The starting design was a nanobody of 120 residues, and it had no settled way of sitting on its target, a nuclear transport factor 2 family protein from Cyanobacteriota. Every complex described here was a computed model, and every binding outcome a prediction drawn from it, not a measurement.

The target sequence was: MATATLLSQEIAEGQRLIDALNAADLSVDSALWNYVTEPETWRLMLTSPLHDREGSLKTYGEILSVFREVKPELKIDWTALVAVSPKYELIEGLRQIQQKWNLDLSGTRMTNTFVDRTWIEDAYIYQIK

The nanobody began as: QVQLQESGGGLVQPGGSLRLSCAASGFTFSDYASYWVRQAPEKGLEWVSTIKGDGSGIYYKDSVKGRFTVSRDNAKNTLYLQMNSLKPEDAAQYYCAASSYSNKEWRSYRGQGTQVTVSS

Predicted complex (target, then binder):
Amino acid sequence: MATATLLSQEIAEGQRLIDALNAADLSVDSALWNYVTEPETWRLMLTSPLHDREGSLKTYGEILSVFREVKPELKIDWTALVAVSPKYELIEGLRQIQQKWNLDLSGTRMTNTFVDRTWIEDAYIYQIK
Amino acid sequence: QVQLQESGGGLVQPGGSLRLSCAASGFTFSDYASYWVRQAPEKGLEWVSTIKGDGSGIYYKDSVKGRFTVSRDNAKNTLYLQMNSLKPEDAAQYYCAASSYSNKEWRSYRGQGTQVTVSS
């Protein structure tokens, strides 16, 4: 089965969004592209302490507001954006890998791996904090 | 081509023992941490045990400590899981996996699994 390929332009645009979010004081602490098998697509997963203070709806809304204003315009589909808690199981598992193995996963391509109980088929990690 | 092939599964009574093997080829086995995961019907995958590439770090899920022993023979490119005092809740498809991290790439491989059935 052919999976959709994460392009270098999509990776570069994700970084531009992260930079813009931090410039807008949204304090993105973890970010990664994650391939999901249902519906077989890439999602850009973002965490911010805002999620746990103000809720997921407000956090996603703030992210979309920044996304719309980035110049030059991002070509990432806005429906690929996902806001989750910094305490989300996958994020905590990645944090534990960094601590247990004394690694910095920033810029890492991760494939075919269980992180705790979460299967990662394919992912690109910007940062895990 | 990378390959991990599990064997040694089967049917055993509660309290019985099985020894699983996992033959590795197509990569430098000693550079990889290896681990066992399992999946019971209609359940998610569950981590069981990990052993570092050189055999120095060995870790177990709490519910199998004292009953299961993971080991590796790097000369034979083989990972083992000795399972003693088996319980019905240990019944599952068991998968061997290996992973390494280098040059900003975390890669891992998993076999097709071997079935462990525990019945009275």

Residues were numbered straight along each chain, without an antibody scheme. Each variant was built on, and compared with, the best design so far, called the reference.

The first variant made two swaps in the binder's CDR3 loop, serine 99 to alanine and glutamate 105 to isoleucine. With the starting placement uncertain, neither old residue had identifiable partners. The ranking stayed about level, and the starting design remained the reference. Removing a hydroxyl and a negative charge had not settled the binder.

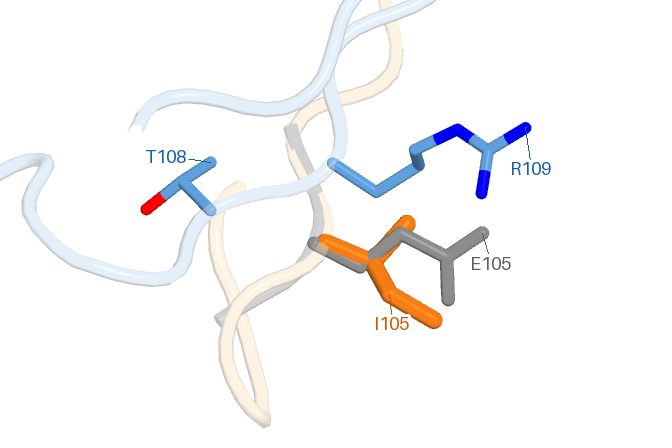
Glutamate 105 to isoleucine, with the old side chain in gray, the new one in orange, and target Thr108 and Arg109 in blue. The close-ups each come from a single predicted structure, whose polar contacts are dashed; the text counts only contacts that most of the models share.

Glutamate 105 to aspartate came next, paired with serine 108 to arginine, shortening one CDR3 side chain and making another long and positive. This variant ranked lower, with no dependable placement to show why.

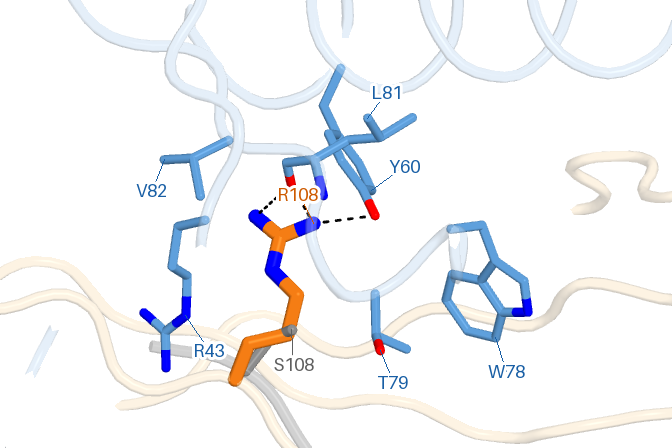
Serine 108 to arginine, with the old binder laid onto the new pose and target residues including Arg43, Tyr60 and Trp78.

Lysine 52 to valine took a positive charge out of CDR2, while tyrosine 101 to arginine put one into CDR3 in place of a ring. The calculation disfavored the pair, and the binder's position stayed unresolved.

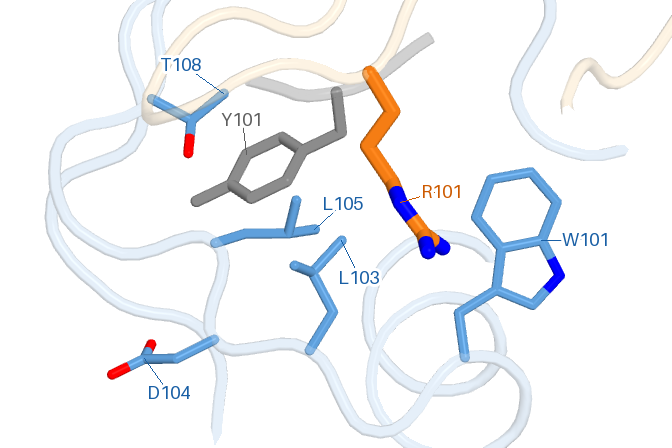
Tyrosine 101 to arginine, shown with target Trp101, Leu103, Asp104, Leu105 and Thr108.

Another variant added aromatic bulk to CDR3 through tyrosine 101 to tryptophan and serine 108 to histidine. The modelled interaction got weaker. Neither new ring could be assigned a partner.

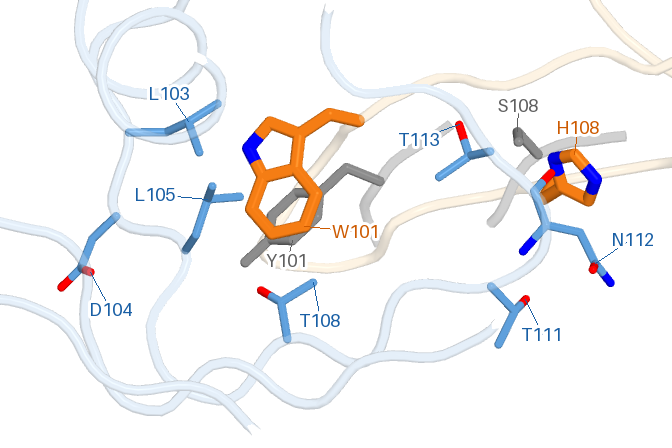
Tyrosine 101 to tryptophan and serine 108 to histidine, with target residues including Leu103, Thr108 and Thr113.

Three CDR3 side chains then shrank together: glutamate 105 to alanine, tryptophan 106 to valine and tyrosine 109 to threonine. The result ranked below the reference, in a complex too uncertain to interpret.

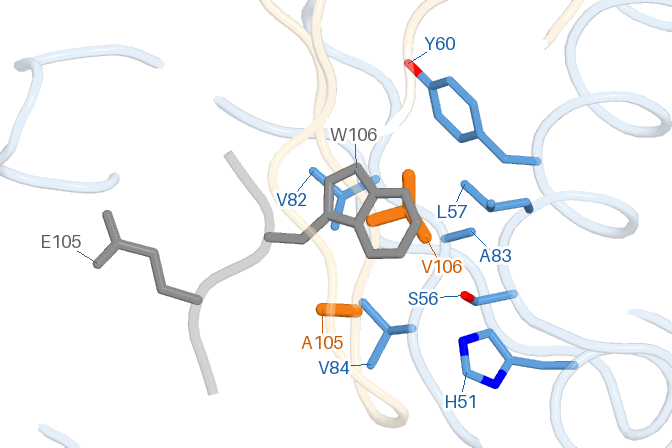
Tryptophan 106 to valine and glutamate 105 to alanine, with the old binder laid onto the new pose and target residues including His51, Leu57 and Tyr60.

Lysine 52 to serine, lysine 104 to glycine and glutamate 105 to isoleucine stripped charges from CDR2 and CDR3. This combination was disfavored, and the nanobody still had no clear resting place.

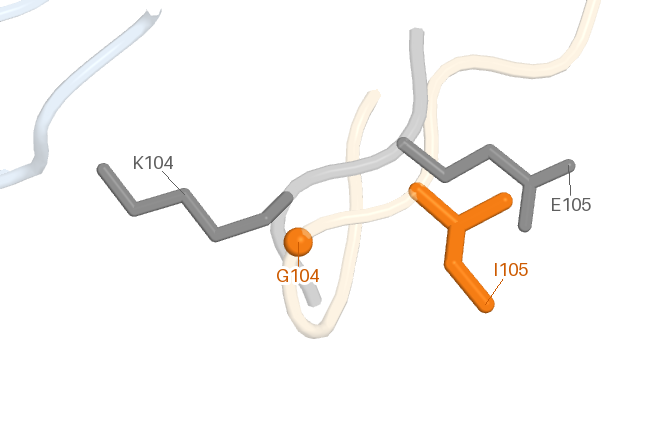
Lysine 104 to glycine and glutamate 105 to isoleucine, with the old binder laid onto the new pose and no target residue near enough to draw.

Lysine 104 to threonine and serine 108 to asparagine placed neutral, polar groups in CDR3. The modelled interaction weakened, without reliable contacts to account for it.

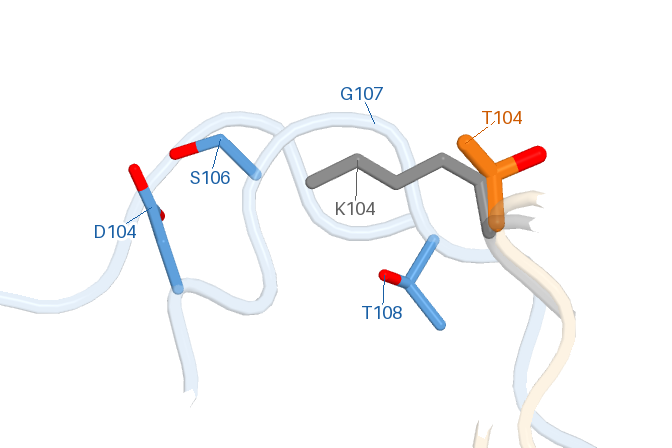
Lysine 104 to threonine, shown with target Asp104, Ser106, Gly107 and Thr108.

Alanine 33 to valine enlarged a CDR1 side chain, alongside lysine 104 to glycine and tryptophan 106 to phenylalanine in CDR3. The variant ranked lower and its placement remained doubtful, so the starting design was still the reference.

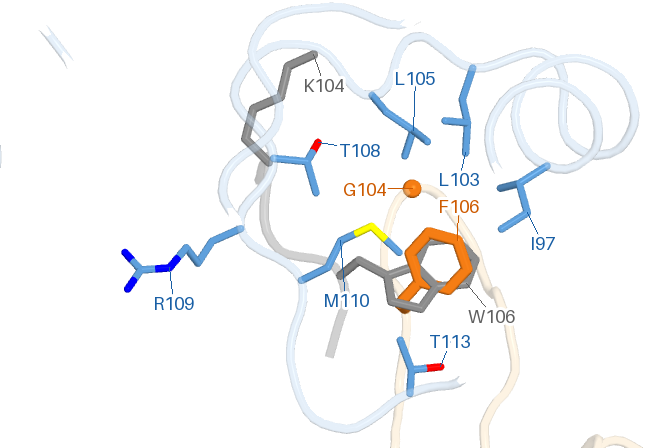
Tryptophan 106 to phenylalanine and lysine 104 to glycine, with target residues including Ile97, Arg109 and Met110.

Tryptophan 106 to leucine and arginine 107 to serine trimmed two CDR3 neighbours, neither of which had established partners. The modelled interaction got stronger, and this variant became the reference, carrying both swaps forward. There was now a pose to read. The backbone of binder Leu106 hydrogen bonded to the backbone of target Arg109 and Thr111, much as neighbouring strands pair in a sheet, and the leucine rested against target Met110. Binder Ser107 only grazed target Thr111 and Thr113.

Leucine may have supplied a hydrophobic surface compact enough to let the two backbones meet. Valine and phenylalanine had appeared there in losing variants, so merely being smaller than tryptophan was no guarantee. Losing the arginine could also have mattered, and the two swaps were never separated.

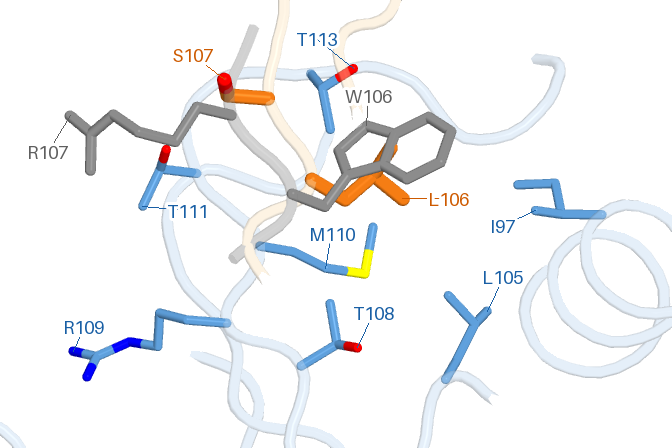
Tryptophan 106 to leucine and arginine 107 to serine, with target residues including Arg109, Met110, Thr111 and Thr113.

On this reference came aspartate 31 to threonine, tyrosine 35 to valine and serine 107 to histidine. In CDR1, binder Asp31 had brushed target Trp101, while binder Tyr35 had hydrogen bonded to target Thr113 and the backbone of Phe114, also lying against that phenylalanine. The serine had made only its glancing contacts. The variant ranked lower, and the pose became uncertain again. Valine has neither tyrosine's reach nor its hydroxyl, which made position 35 the likeliest cause.

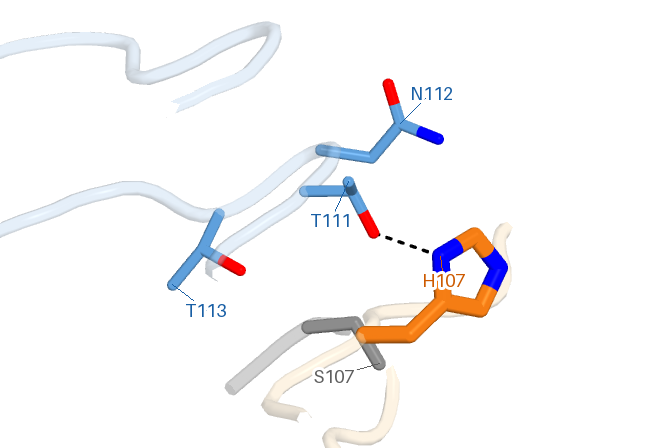
Serine 107 to histidine, shown with target Thr111, Asn112 and Thr113.

Tyrosine 59 to histidine altered a CDR2 residue that had just reached target Asp116, and leucine 106 to histidine altered the one lying along the target strand at Met110. The calculation strongly disfavored this pair. No dependable pose survived, perhaps because a polar ring was a poor substitute for leucine beside a methionine.

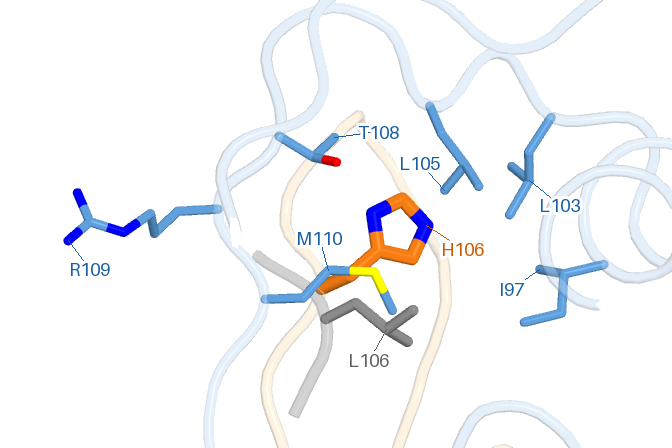
Leucine 106 to histidine, with target residues including Ile97, Leu105 and Met110.

The next variant combined aspartate 31 to glutamate, tyrosine 59 to phenylalanine and glutamate 105 to tyrosine. All three old residues had touched the target lightly, the first at Trp101, the second at Asp116 and the third at Thr108 and Arg109. It ranked below the reference.

New contacts did form. Binder Phe59 met target Lys100, and binder Tyr105 lay against target Arg109 and Thr111, hydrogen bonding to the latter. Binder Ser107 and Ser108 gained hydrogen bonds to target Thr111 and Asn112, respectively, while binder Glu31 held no steady contact. However, the hydrogen bond from binder Lys52 to target Gln96 disappeared, as did the salt bridge from binder Asp54 to target Lys100. Those CDR2 losses may have outweighed the gains.

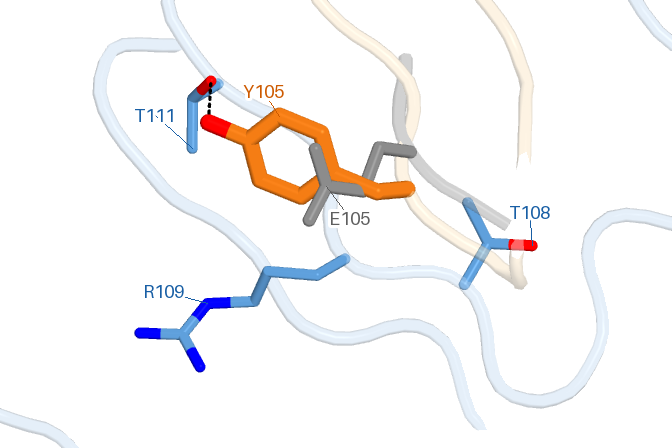
Glutamate 105 to tyrosine, shown with target Thr108, Arg109 and Thr111.

Aspartate 31 to valine was then joined by aspartate 54 to leucine and lysine 104 to aspartate. Binder Asp31 had skimmed target Trp101, and binder Asp54 had paired with target Lys100. The binder's Lys104 had hydrogen bonded to the target backbone at Asp104 and Ser106, rested on Gly107, and paired backbone to backbone with Arg109. The modelled interaction became much weaker, and the pose was no longer defined. Leucine could not keep the salt bridge, and an aspartate side chain would not donate hydrogen bonds to backbone carbonyls as lysine can, so either swap could have been costly.

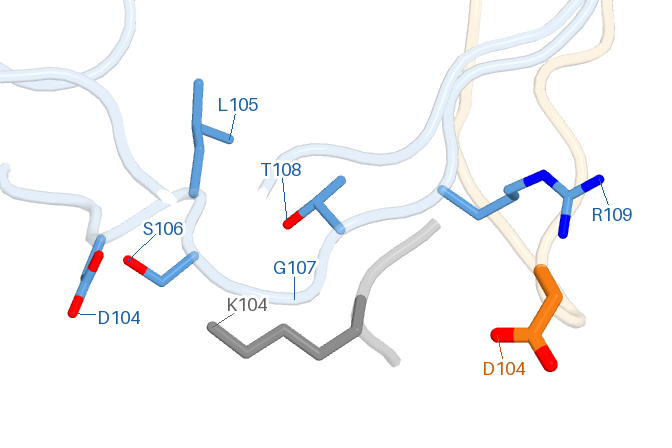
Lysine 104 to aspartate, with the variant laid onto the earlier pose and target residues including Asp104, Ser106 and Gly107.

Threonine 50 to lysine came with tyrosine 101 to serine. The CDR2 threonine had hydrogen bonded to the backbone of target Asp116, and the CDR3 tyrosine had leaned on target Leu103 and Leu105. This variant ranked far lower and could not be placed reliably. Serine was probably too small to cover the leucines, though the long, charged lysine may also have fitted badly.

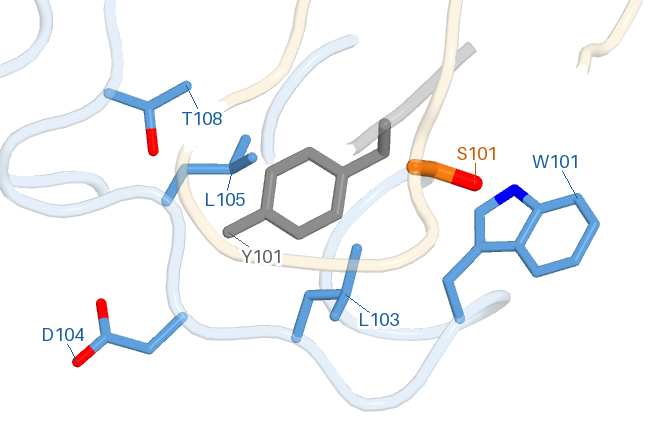
Tyrosine 101 to serine, with target residues including Trp101, Leu103 and Leu105.

Tyrosine 35 to leucine and tyrosine 101 to threonine replaced both the ring at target Thr113 and Phe114 and the ring at the target's leucines. The pair was heavily disfavored, leaving no clear pose. Together with the earlier swaps, this suggested that one or both tyrosines helped anchor the binder.

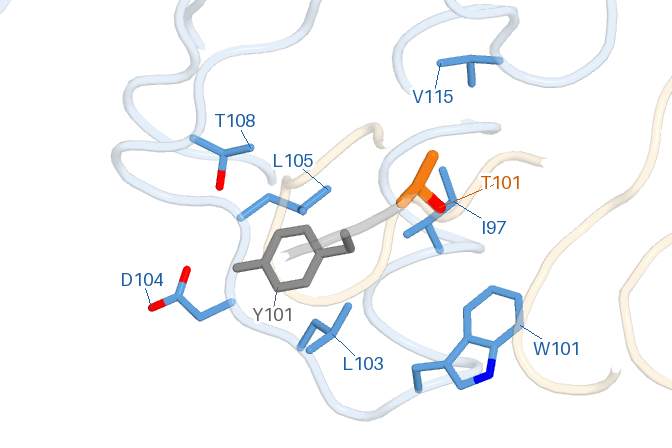
Tyrosine 101 to threonine, with the variant laid onto the earlier pose and target residues including Trp101, Leu103 and Leu105.

Alanine 33 to isoleucine and threonine 50 to tryptophan added bulk to CDR1 and CDR2. The alanine had made no lasting contact, and the threonine had held its hydrogen bond to the backbone of target Asp116. The variant ranked higher, and both swaps passed into the new reference.

The pose shifted. Binder Ile33 now pressed against target Trp101, and binder Trp50 lay across Gln96, Lys100 and Trp101 of the target helix. Binder Lys52 exchanged its bond to target Gln96 for one to the backbone of Lys100, and also met Trp101, while framework Leu45 reached target Phe114. In return, binder Tyr35 lost its bond to the target's Phe114 backbone, and binder Trp47 left target Arg117. Surrounding the target's tryptophan with nonpolar surface probably paid for these losses, although neither swap was tested alone.

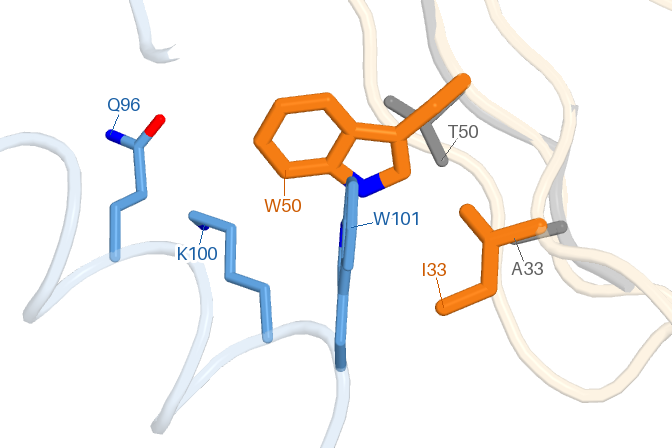
Threonine 50 to tryptophan and alanine 33 to isoleucine, with the old binder laid onto the new pose and target Gln96, Lys100 and Trp101.

Tryptophan 50 to threonine, tyrosine 101 to phenylalanine and leucine 106 to tryptophan followed. Binder Trp50 had covered the helix, and binder Leu106 had paired with the strand while touching target Met110 and Thr113. Binder Tyr101 had contacted target Leu103 and Thr108, hydrogen bonding to Thr108 and the backbone of Asp104. The modelled interaction weakened sharply, and the placement became unreliable. Two swaps undid parts of earlier gains and the third removed a hydrogen-bonding hydroxyl, so any of them could have contributed.

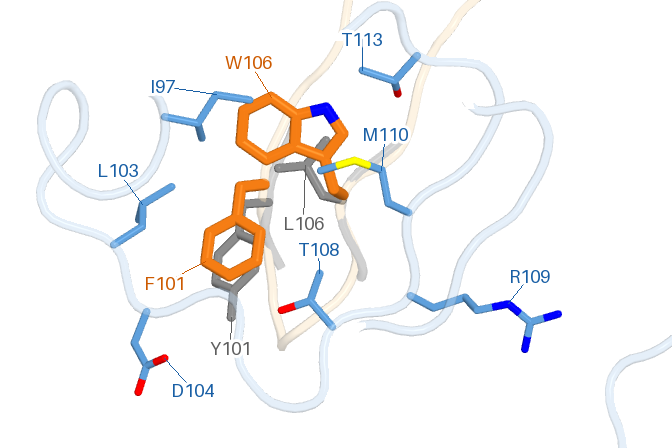
Leucine 106 to tryptophan and tyrosine 101 to phenylalanine, with target residues including Leu103, Asp104, Thr108 and Met110.

Serine 99 to alanine, serine 102 to lysine and glutamate 105 to isoleucine all fell in CDR3. Binder Ser99 had rested on target Trp101, binder Ser102 had no consistent partner, and binder Glu105 had skirted target Thr108 and Arg109. The calculation favored this variant, which became the reference.

Little changed locally: binder Ala99 stayed on target Trp101, binder Lys102 found no steady partner, and binder Ile105 grazed target Arg109. Elsewhere, binder Tyr35 regained its bond to the target's Phe114 backbone, and binder Trp47 gained hydrogen bonds to the target backbone at Phe114 and Asp116, while binder Ser108 lost a backbone bond to target Asn112. The binder may have settled a little differently, but the contacts did not reveal why. The alanine and isoleucine swaps had made no real difference in the starting design, so the gain may have depended on the lysine or on the changes accumulated since.

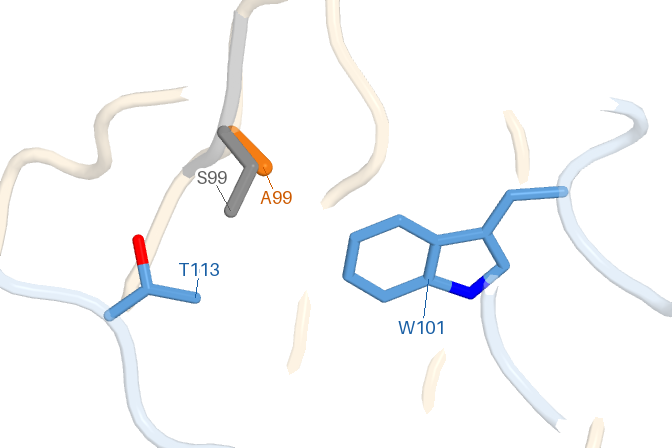
Serine 99 to alanine, shown with target Trp101 and Thr113.

That variant was the best overall and ranked far above the start, although its predicted interface was only moderately confident. It carried Ile33, Trp50, Ala99, Lys102, Ile105, Leu106 and Ser107.

Its sequence was: QVQLQESGGGLVQPGGSLRLSCAASGFTFSDYISYWVRQAPEKGLEWVSWIKGDGSGIYYKDSVKGRFTVSRDNAKNTLYLQMNSLKPEDAAQYYCAAASYKNKILSSYRGQGTQVTVSS

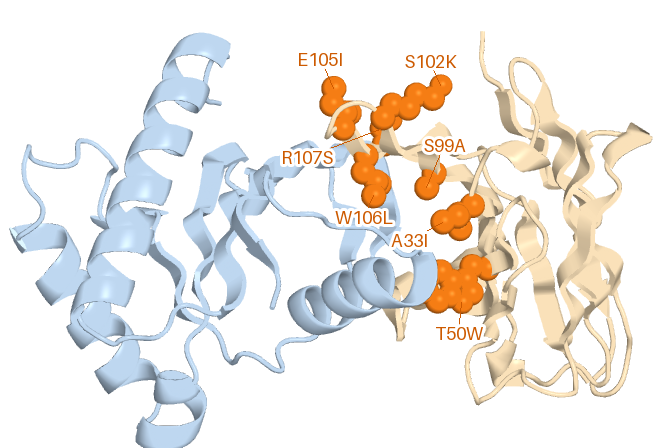
The whole final complex, with the target in pale blue, the binder in pale orange, and side chains that differ from the start as orange spheres.

The predictions favored a binder that engaged three neighbouring parts of this target. At the helix bearing target Trp101, they favored nonpolar cover: a branched side chain at binder position 33, a large aromatic at 50 and a small residue at 99, with Lys52 bonding to the target backbone. Along the target strand from Gly107 to Thr113 and the loop before it, they favored backbone pairing through binder Lys104 and Leu106, the leucine against target Met110, and a tyrosine at binder position 101 offering both ring and hydroxyl. Around target Phe114, they favored binder Tyr35 supported by the hydrophobic framework residues Val37, Leu45 and Trp47, with binder Glu46 forming a salt bridge to target Arg117.

The calculation disfavored every variant that replaced binder Tyr35, Lys52, Tyr101, Lys104 or Ser108, or that introduced a ring at 106. Since swaps always came in groups, these were patterns, with no single residue proven responsible. On that evidence, the predictions favored adding hydrophobic cover around the target's Trp101 while leaving the two anchoring tyrosines and the backbone pairing undisturbed.